The surface covered by this binder belonged to a bacterial diamine N-acetyltransferase. It spanned several strands, the helices beside them and the connecting loops, and it mixed aromatic and aliphatic side chains with many acidic ones and a few arginines. The binder was a minibinder of 82 residues.

Target sequence: MNVIFESENIVYVRPSFDLVLDYLEMVNDIDNVARFIGERSEPLTEQQEIDYIKDKMDNNATMFSMLEKGTNKFIGNIEFFNRVFEEAEWGIVITTSMQNKGYGTEALKRSVEYGFNELGLNRIYLGVYVNNPRAIHVYENCGFKEYERDDVDVFMEITKGE

Starting binder sequence: EIEATRTARLRVYDADGEAHTVRVERHLDPYGYVPETTAYDEDDNPLTVTRDGNTVTITVELPGEVVEVELDVYRDDRFPDI

Predicted starting complex, target first:
């Protein structure tokens, strides 16, 4: 798999069918992952995950899989999506065994740098559940500011040069 | 089985550079099918959304102009809040 960019402890590669079982294990962990991504009652099948990844590849999505340097262990995925007007939404998912190791913060900081400098973005934004104050705190510590909220989500942003 | 909606809030800029918020919702199918996308203006009026494969086009009617925005259909069901 070809490295597109890297941070201190992470290499970022295009989505790959070689990682499908890692993706599937990640997204089907109900307690530690799936409840933060829309709460599903049924596990995704391998074929559903293959179809999802194929669609991302076919659309040339700005999606990257994260691998740990030195071990090549799968960490998770990031994506820039809803990319219009030189702005994009950002998202991250980290597989359970790789959580709480600082990778989320590292990936966020590197993604902001990549989005501004390599993708030509002027603004990066995201939604985070109101009941996830830990994630909100991480975003704030990385320079994101709340710009709106409702009963479900806090909407946060960072602007280039400001 | 749980049906879920995931929301994004876009800024759509008019010719004068003024931002207008578009609320985009992805309605997750509890059986794992492709989610349906709906969109709304600042007054909660529904906007026209058309789909071509994995791309949706939202038609935003602003005073004196129309803006089309193209988005990827497969967003929000895979990315937890960090």

All structures and binding effects described here were computed predictions, not experimental findings. Each mutant was made by editing the current lead, meaning the best binder so far, and was compared with it.

The first mutant had tryptophan in place of both Tyr13 and Asp77. Tyr13, in the binder's first strand, had rested against target Phe85 and hydrogen-bonded to target Glu87, while loop residue Asp77 had grazed target Ile37. When these edits were introduced, predicted binding held steady. Trp13 kept the Phe85 contact without the hydrogen bond, and Trp77 only brushed target Arg40, so the extra bulk apparently found little use.

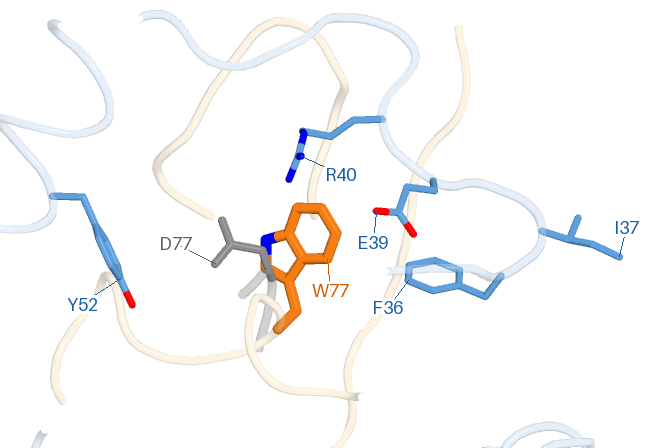
Tryptophan in place of Asp77 near target Ile37 and Arg40, with the old side chain gray, the new one orange and target residues blue. Each close-up shows one of several predicted models, with close polar atoms joined by dashes; the description keeps to bonds found in a majority of the models.

Next came aspartate in place of Arg11 and leucine in place of Val67. Arg11, in the first strand, had formed a salt bridge with target Glu157 and lain against target Arg123 despite their like charges. Val67, in the sixth strand, had grazed target Phe85. The pair was likely a large setback. No reliable bound arrangement emerged, though reversing a charge beside Glu157 could plausibly have caused repulsion.

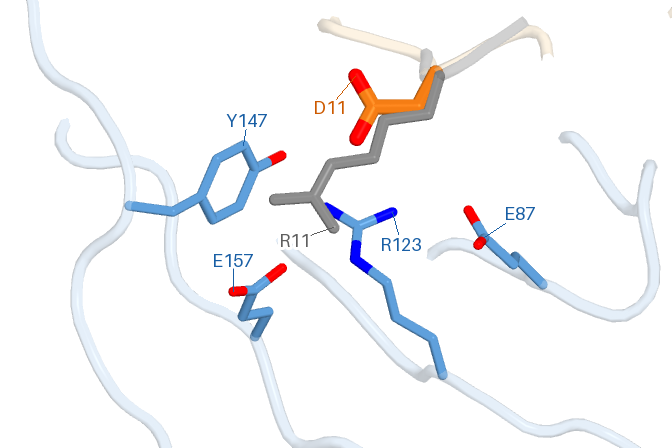
Aspartate in place of Arg11, overlaid on the earlier design's pose, near target Glu87, Arg123 and Glu157.

Glutamate in place of Arg11 was then combined with valine in place of Pro80, a residue in the binder's tail that had contacted target Phe36 and Val93. With both edits considered, binding was expected to fall far below that of the current lead. The binder could not be placed with confidence, and either the acidic side chain or the loss of proline's rigidity might have been responsible.

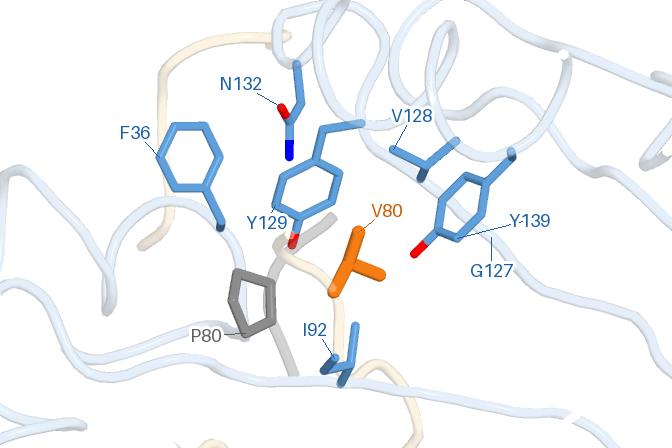
Valine in place of Pro80, near target Phe36, Ile92 and Tyr139.

Another mutant carried methionine in place of Glu1 and isoleucine in place of Arg78. Glu1 had made no lasting contact, whereas Arg78, in the tail, had touched target Val27 and Tyr52 and formed a salt bridge with target Glu49. The computed verdict was neutral. Met1 remained unengaged and Ile78 only skimmed target Ile37, suggesting that the arginine's contacts were dispensable.

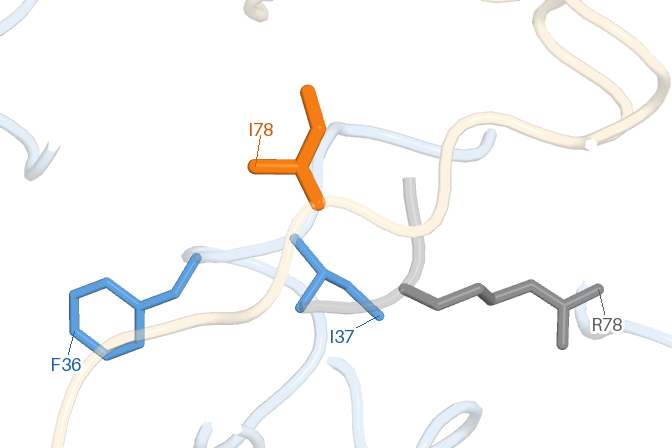
Isoleucine in place of Arg78 near target Phe36 and Ile37, with the old binder overlaid on the new pose.

Methionine was next put in place of both Arg11 and Pro80, the respective partners of target Glu157 and Phe36. When these edits entered the current lead, predicted binding declined. The placement was too uncertain to supply contacts, but flexible, uncharged side chains seemed unable to substitute at one or both sites.

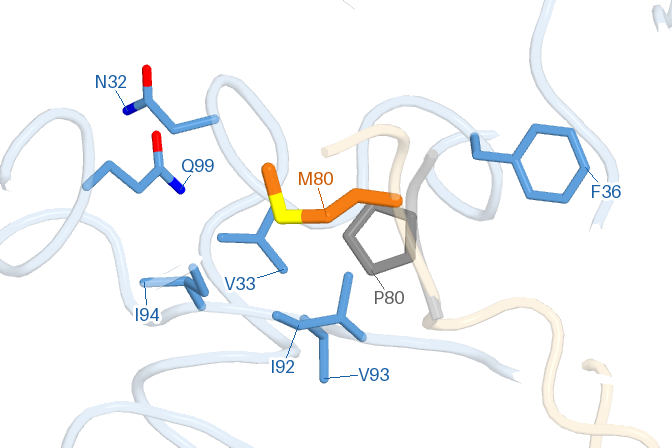
Methionine in place of Pro80, near target Phe36, Ile92 and Val93.

Valine in place of Arg78 was tried alone, again removing the side chain that had reached target Val27, Glu49 and Tyr52. This edit was likely an improvement, and the mutant replaced the starting design as the current lead. Val78 lightly touched target Ile37, Ile92 and Val93. A compact nonpolar residue may have suited those neighbors better than arginine or the larger isoleucine, although such faint contacts did not fully explain the gain.

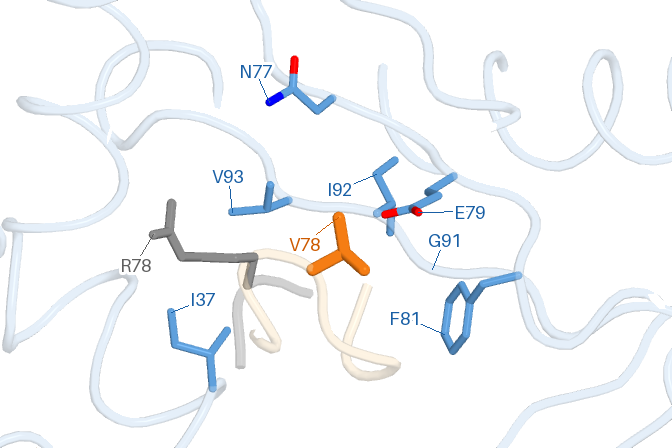
Valine in place of Arg78, near target Ile37, Ile92 and Val93.

Tyrosine in place of Arg11 came with threonine in place of Val12, altering both the partner of target Glu157 and the adjacent residue, which had leaned on target Phe85. Once these were included, binding was expected to decrease sharply. No dependable pose was found. Losing the positive charge, or bringing a hydroxyl to a nonpolar contact, could have accounted for it.

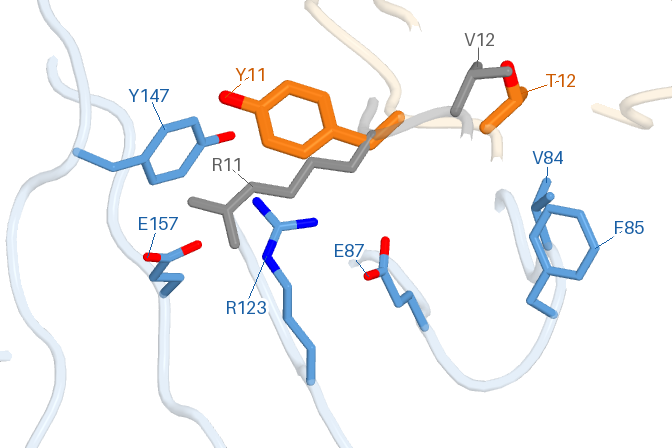
Tyrosine in place of Arg11 and threonine in place of Val12, near target Phe85, Arg123 and Glu157.

Tyrosine in place of Arg11 was also paired with isoleucine in place of Arg75, a loop residue lying against target Tyr52. The predicted verdict was strongly unfavorable, and the binder's position was unresolved. Replacement of Arg11 was common to every loss so far, which implicated it without isolating it.

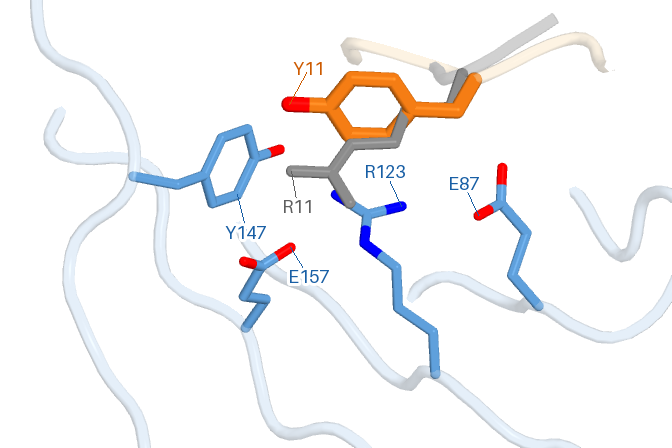
Tyrosine in place of Arg11, near target Glu87, Arg123 and Glu157.

Two first-strand edits followed, serine in place of Ala8 and isoleucine in place of Leu10. Ala8 had only grazed target Asn82 and Glu89, and Leu10 had sat loosely by target Asn82, Val84 and Tyr125. When the pair was introduced, modelled binding improved greatly, and both edits were kept. Ser8 hydrogen-bonded to Asn82 and Glu89, Ile10 settled against Asn82, and binder Pro30 gained backbone hydrogen bonds with target Ser41 and Glu42. The hydroxyl probably satisfied polar groups that alanine could not, while isoleucine's branching may have steadied the strand. Their contributions could not be separated.

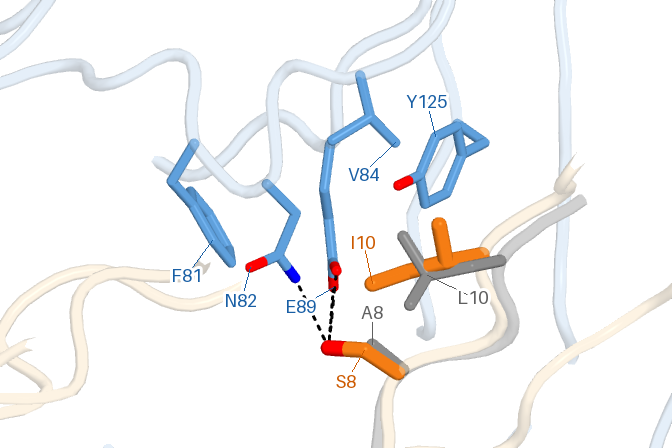
Serine in place of Ala8 and isoleucine in place of Leu10, near target Asn82, Val84 and Glu89.

The next mutant had valine in place of Glu3 and glycine in place of Phe79. Glu3, early in the first strand, had skimmed target Glu39 and Ser41. Phe79, in the tail, had contacted target Phe36, Ile37, Gly38 and Tyr129 and shared a backbone hydrogen bond with target Ile92. The combination was likely an improvement, and it became the current lead. Gly79 retained the backbone bond, Val3 grazed Glu39, and binder Ala4 came to rest against that glutamate. Removing an acid near Glu39 may have eased repulsion, or shedding the ring may have let the tail fit more comfortably.

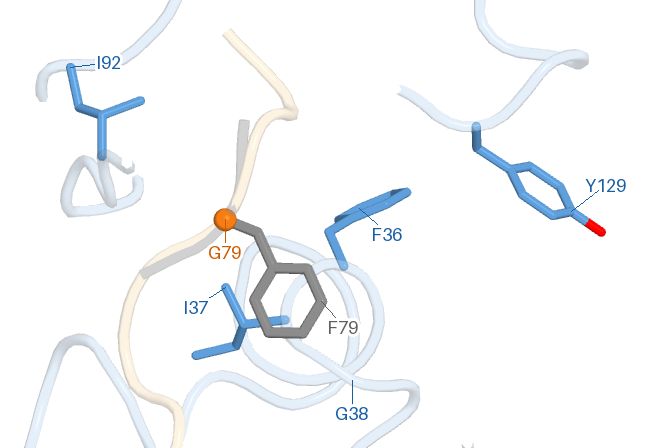
Glycine in place of Phe79, near target Phe36, Ile92 and Tyr129.

Arginine in place of Tyr33 accompanied aspartate in place of Arg75. Both original loop residues had touched target Leu44, and Arg75 had also met target Tyr52 and formed a salt bridge with target Glu49. With these edits, binding was expected to decrease relative to the current lead. Arg33 merely brushed target Gln48, and Asp75 made only faint contacts. The lost packing and salt bridge offered a likely explanation.

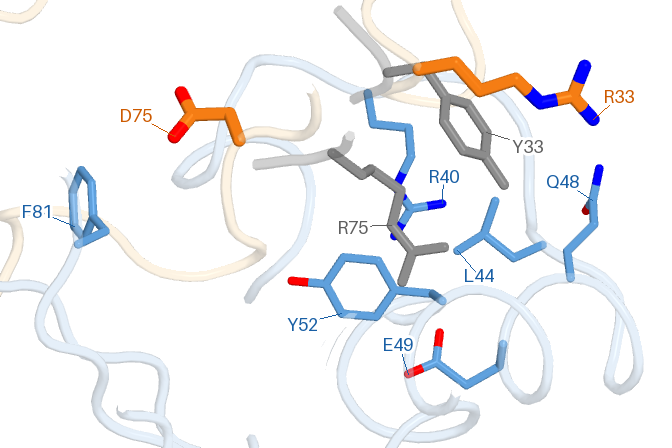
Arginine in place of Tyr33 and aspartate in place of Arg75, near target Leu44, Glu49 and Tyr52.

Leucine in place of Val12 was tried with valine in place of Asp77. Val12 had rested on target Phe85. Asp77 by then touched target Tyr52 and formed a salt bridge with target Arg40, but lay near the like charge of target Glu49. The computed verdict was neutral. Both new residues kept the contacts with the aromatic rings, and at position 77 the loss of an attraction may have been offset by the loss of a repulsion.

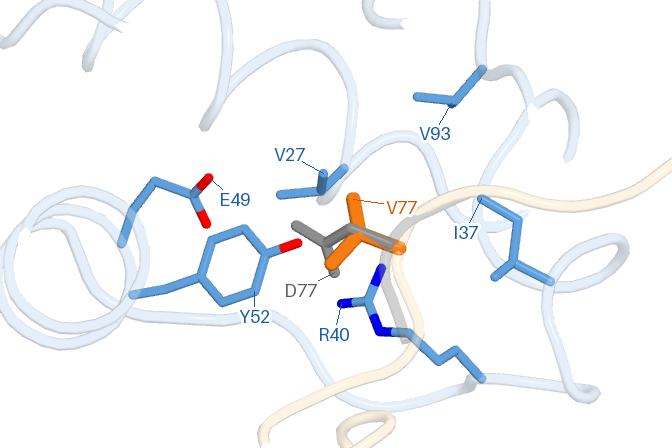
Valine in place of Asp77, near target Arg40, Glu49 and Tyr52.

Then came isoleucine in place of Tyr13, the partner of target Phe85 and Glu87, and tyrosine in place of Leu28, a second-strand residue lying on target Gly38. When both were introduced, predicted binding held steady. Contact with Phe85 and Gly38 survived, while the hydrogen bond to Glu87 and the salt bridge from binder Arg11 to target Glu157 disappeared. New contacts from binder Arg6, including a salt bridge with target Asp153, may have compensated.

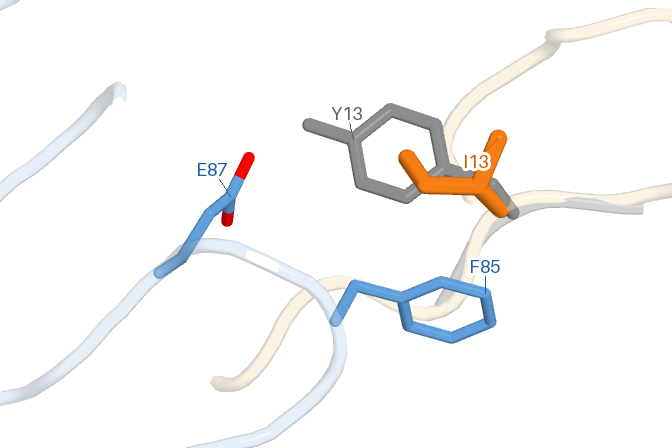
Isoleucine in place of Tyr13, near target Phe85 and Glu87.

Glycine in place of Val3 and asparagine in place of Asp76 changed two lightly engaged residues, the first beside target Glu39 and the second, in the tail, beside target Ile37 and Arg40. The pair was likely a wash. Gly3 had no stable contact, while Asn76 hydrogen-bonded to the Ile37 backbone and, through its own backbone, to Arg40. These bonds may simply have replaced bonds to water.

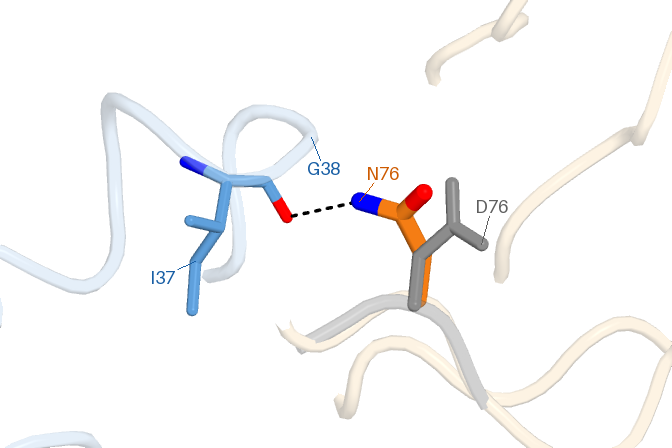
Asparagine in place of Asp76, near target Ile37 and Gly38.

Lysine was then put in place of both Val12 and Tyr31. Val12 had contacted target Phe85, and loop residue Tyr31 had lain against target Glu42 and Leu44, its backbone bonded to target Arg40. Once the lysines were included, binding was expected to drop steeply. The model gave no trustworthy placement. Charged groups were probably ill suited to one or both packing sites.

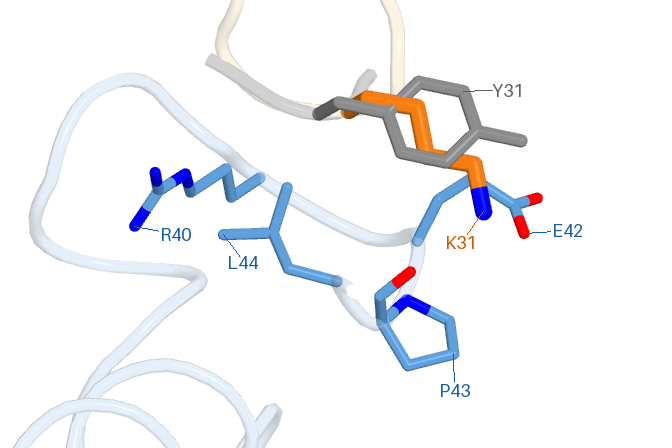
Lysine in place of Tyr31, overlaid on the earlier design's pose, near target Arg40, Glu42 and Leu44.

In the same loop, serine in place of Pro30 joined phenylalanine in place of Tyr31. Together, the old residues had made backbone hydrogen bonds to target Arg40, Ser41 and Glu42 and covered target Leu44. The predicted verdict was neutral. Those bonds persisted and Phe31 packed as tyrosine had, suggesting that neither the proline ring nor the tyrosine hydroxyl was essential.

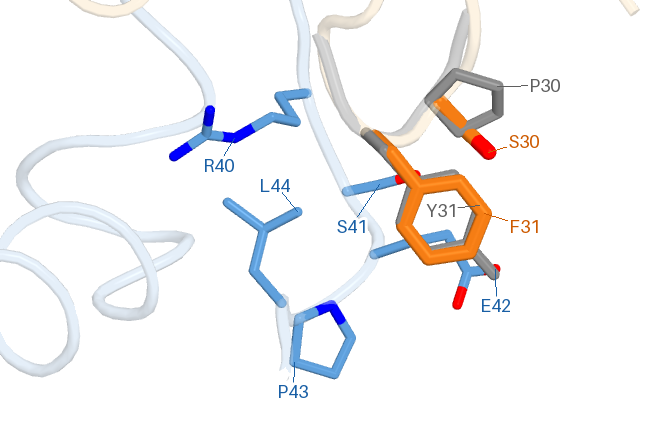
Serine in place of Pro30 and phenylalanine in place of Tyr31, along target Arg40 to Leu44.

Serine in place of Asp81 altered a tail residue that had hydrogen-bonded to target Asn132 and formed a salt bridge with target Arg134. When it was introduced, modelled binding stayed level. Ser81 only grazed target Phe36, Ile92 and Asn132, so the contacts did not explain why the loss was tolerated.

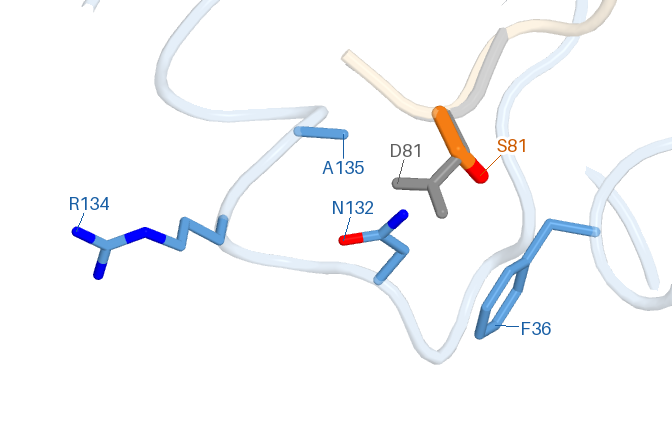
Serine in place of Asp81, near target Asn132 and Arg134.

Arginine in place of Leu28 changed the side chain resting on target Gly38. This edit was likely a setback. Arg28 made only glancing contact with target Ile37 and Gly38. Glycine leaves the backbone exposed, and leucine or tyrosine probably covered it better than a flexible, charged side chain could.

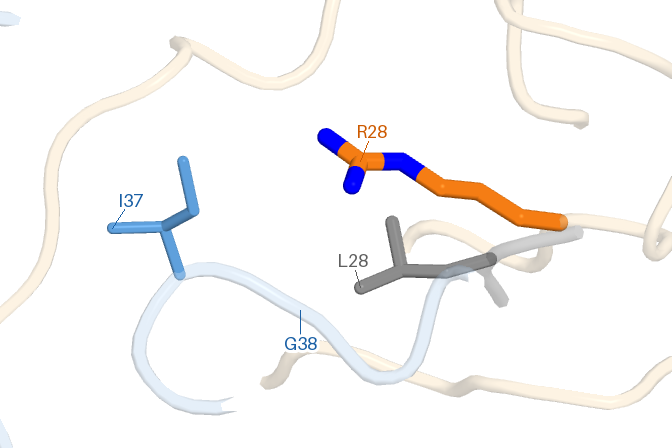
Arginine in place of Leu28, near target Ile37 and Gly38.

The best design overall carried valine in place of Glu3, serine in place of Ala8, isoleucine in place of Leu10, valine in place of Arg78 and glycine in place of Phe79. It was predicted to bind far better than the start, with a confidently modelled interface.

Final binder sequence: EIVATRTSRIRVYDADGEAHTVRVERHLDPYGYVPETTAYDEDDNPLTVTRDGNTVTITVELPGEVVEVELDVYRDDVGPDI

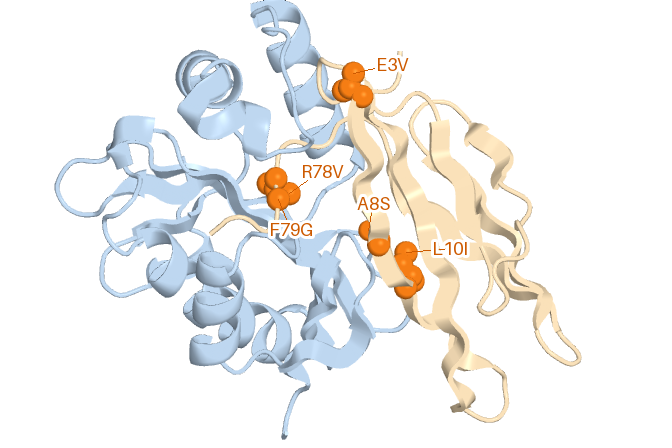
The whole final complex, with the target pale blue, the binder pale orange and side chains that differ from the start shown as orange spheres.

The predictions favored a binder that engaged this target through its first strand, a middle loop and its tail. Along the strand, they preferred a small hydrogen-bonding residue at position 8, facing target Asn82 and Glu89, together with a branched nonpolar one at 10. Arginine was the safest choice at 11, although it was never edited alone and its salt bridge to target Glu157 was sometimes lost without penalty. Positions 12 and 13 accepted different hydrophobic side chains against target Phe85, as did position 28 against target Gly38. The middle loop contributed backbone hydrogen bonds at 30 and 31 and an aromatic ring at 31.

In the tail, the favored design had compact valine at 78, which finally nestled against target Glu79, Phe81, Gly91 and Ile92, and glycine at 79, bonded to the Ile92 backbone. Binder Pro80 and Ile82 added nonpolar packing, and keeping Tyr33 and Arg75 preserved the contacts around target Leu44 and Glu49. The predictions argued against arginine at binder position 28 and, on the evidence of paired edits, against replacing Arg11, placing lysines at 12 and 31, or combining arginine at 33 with an acid at 75.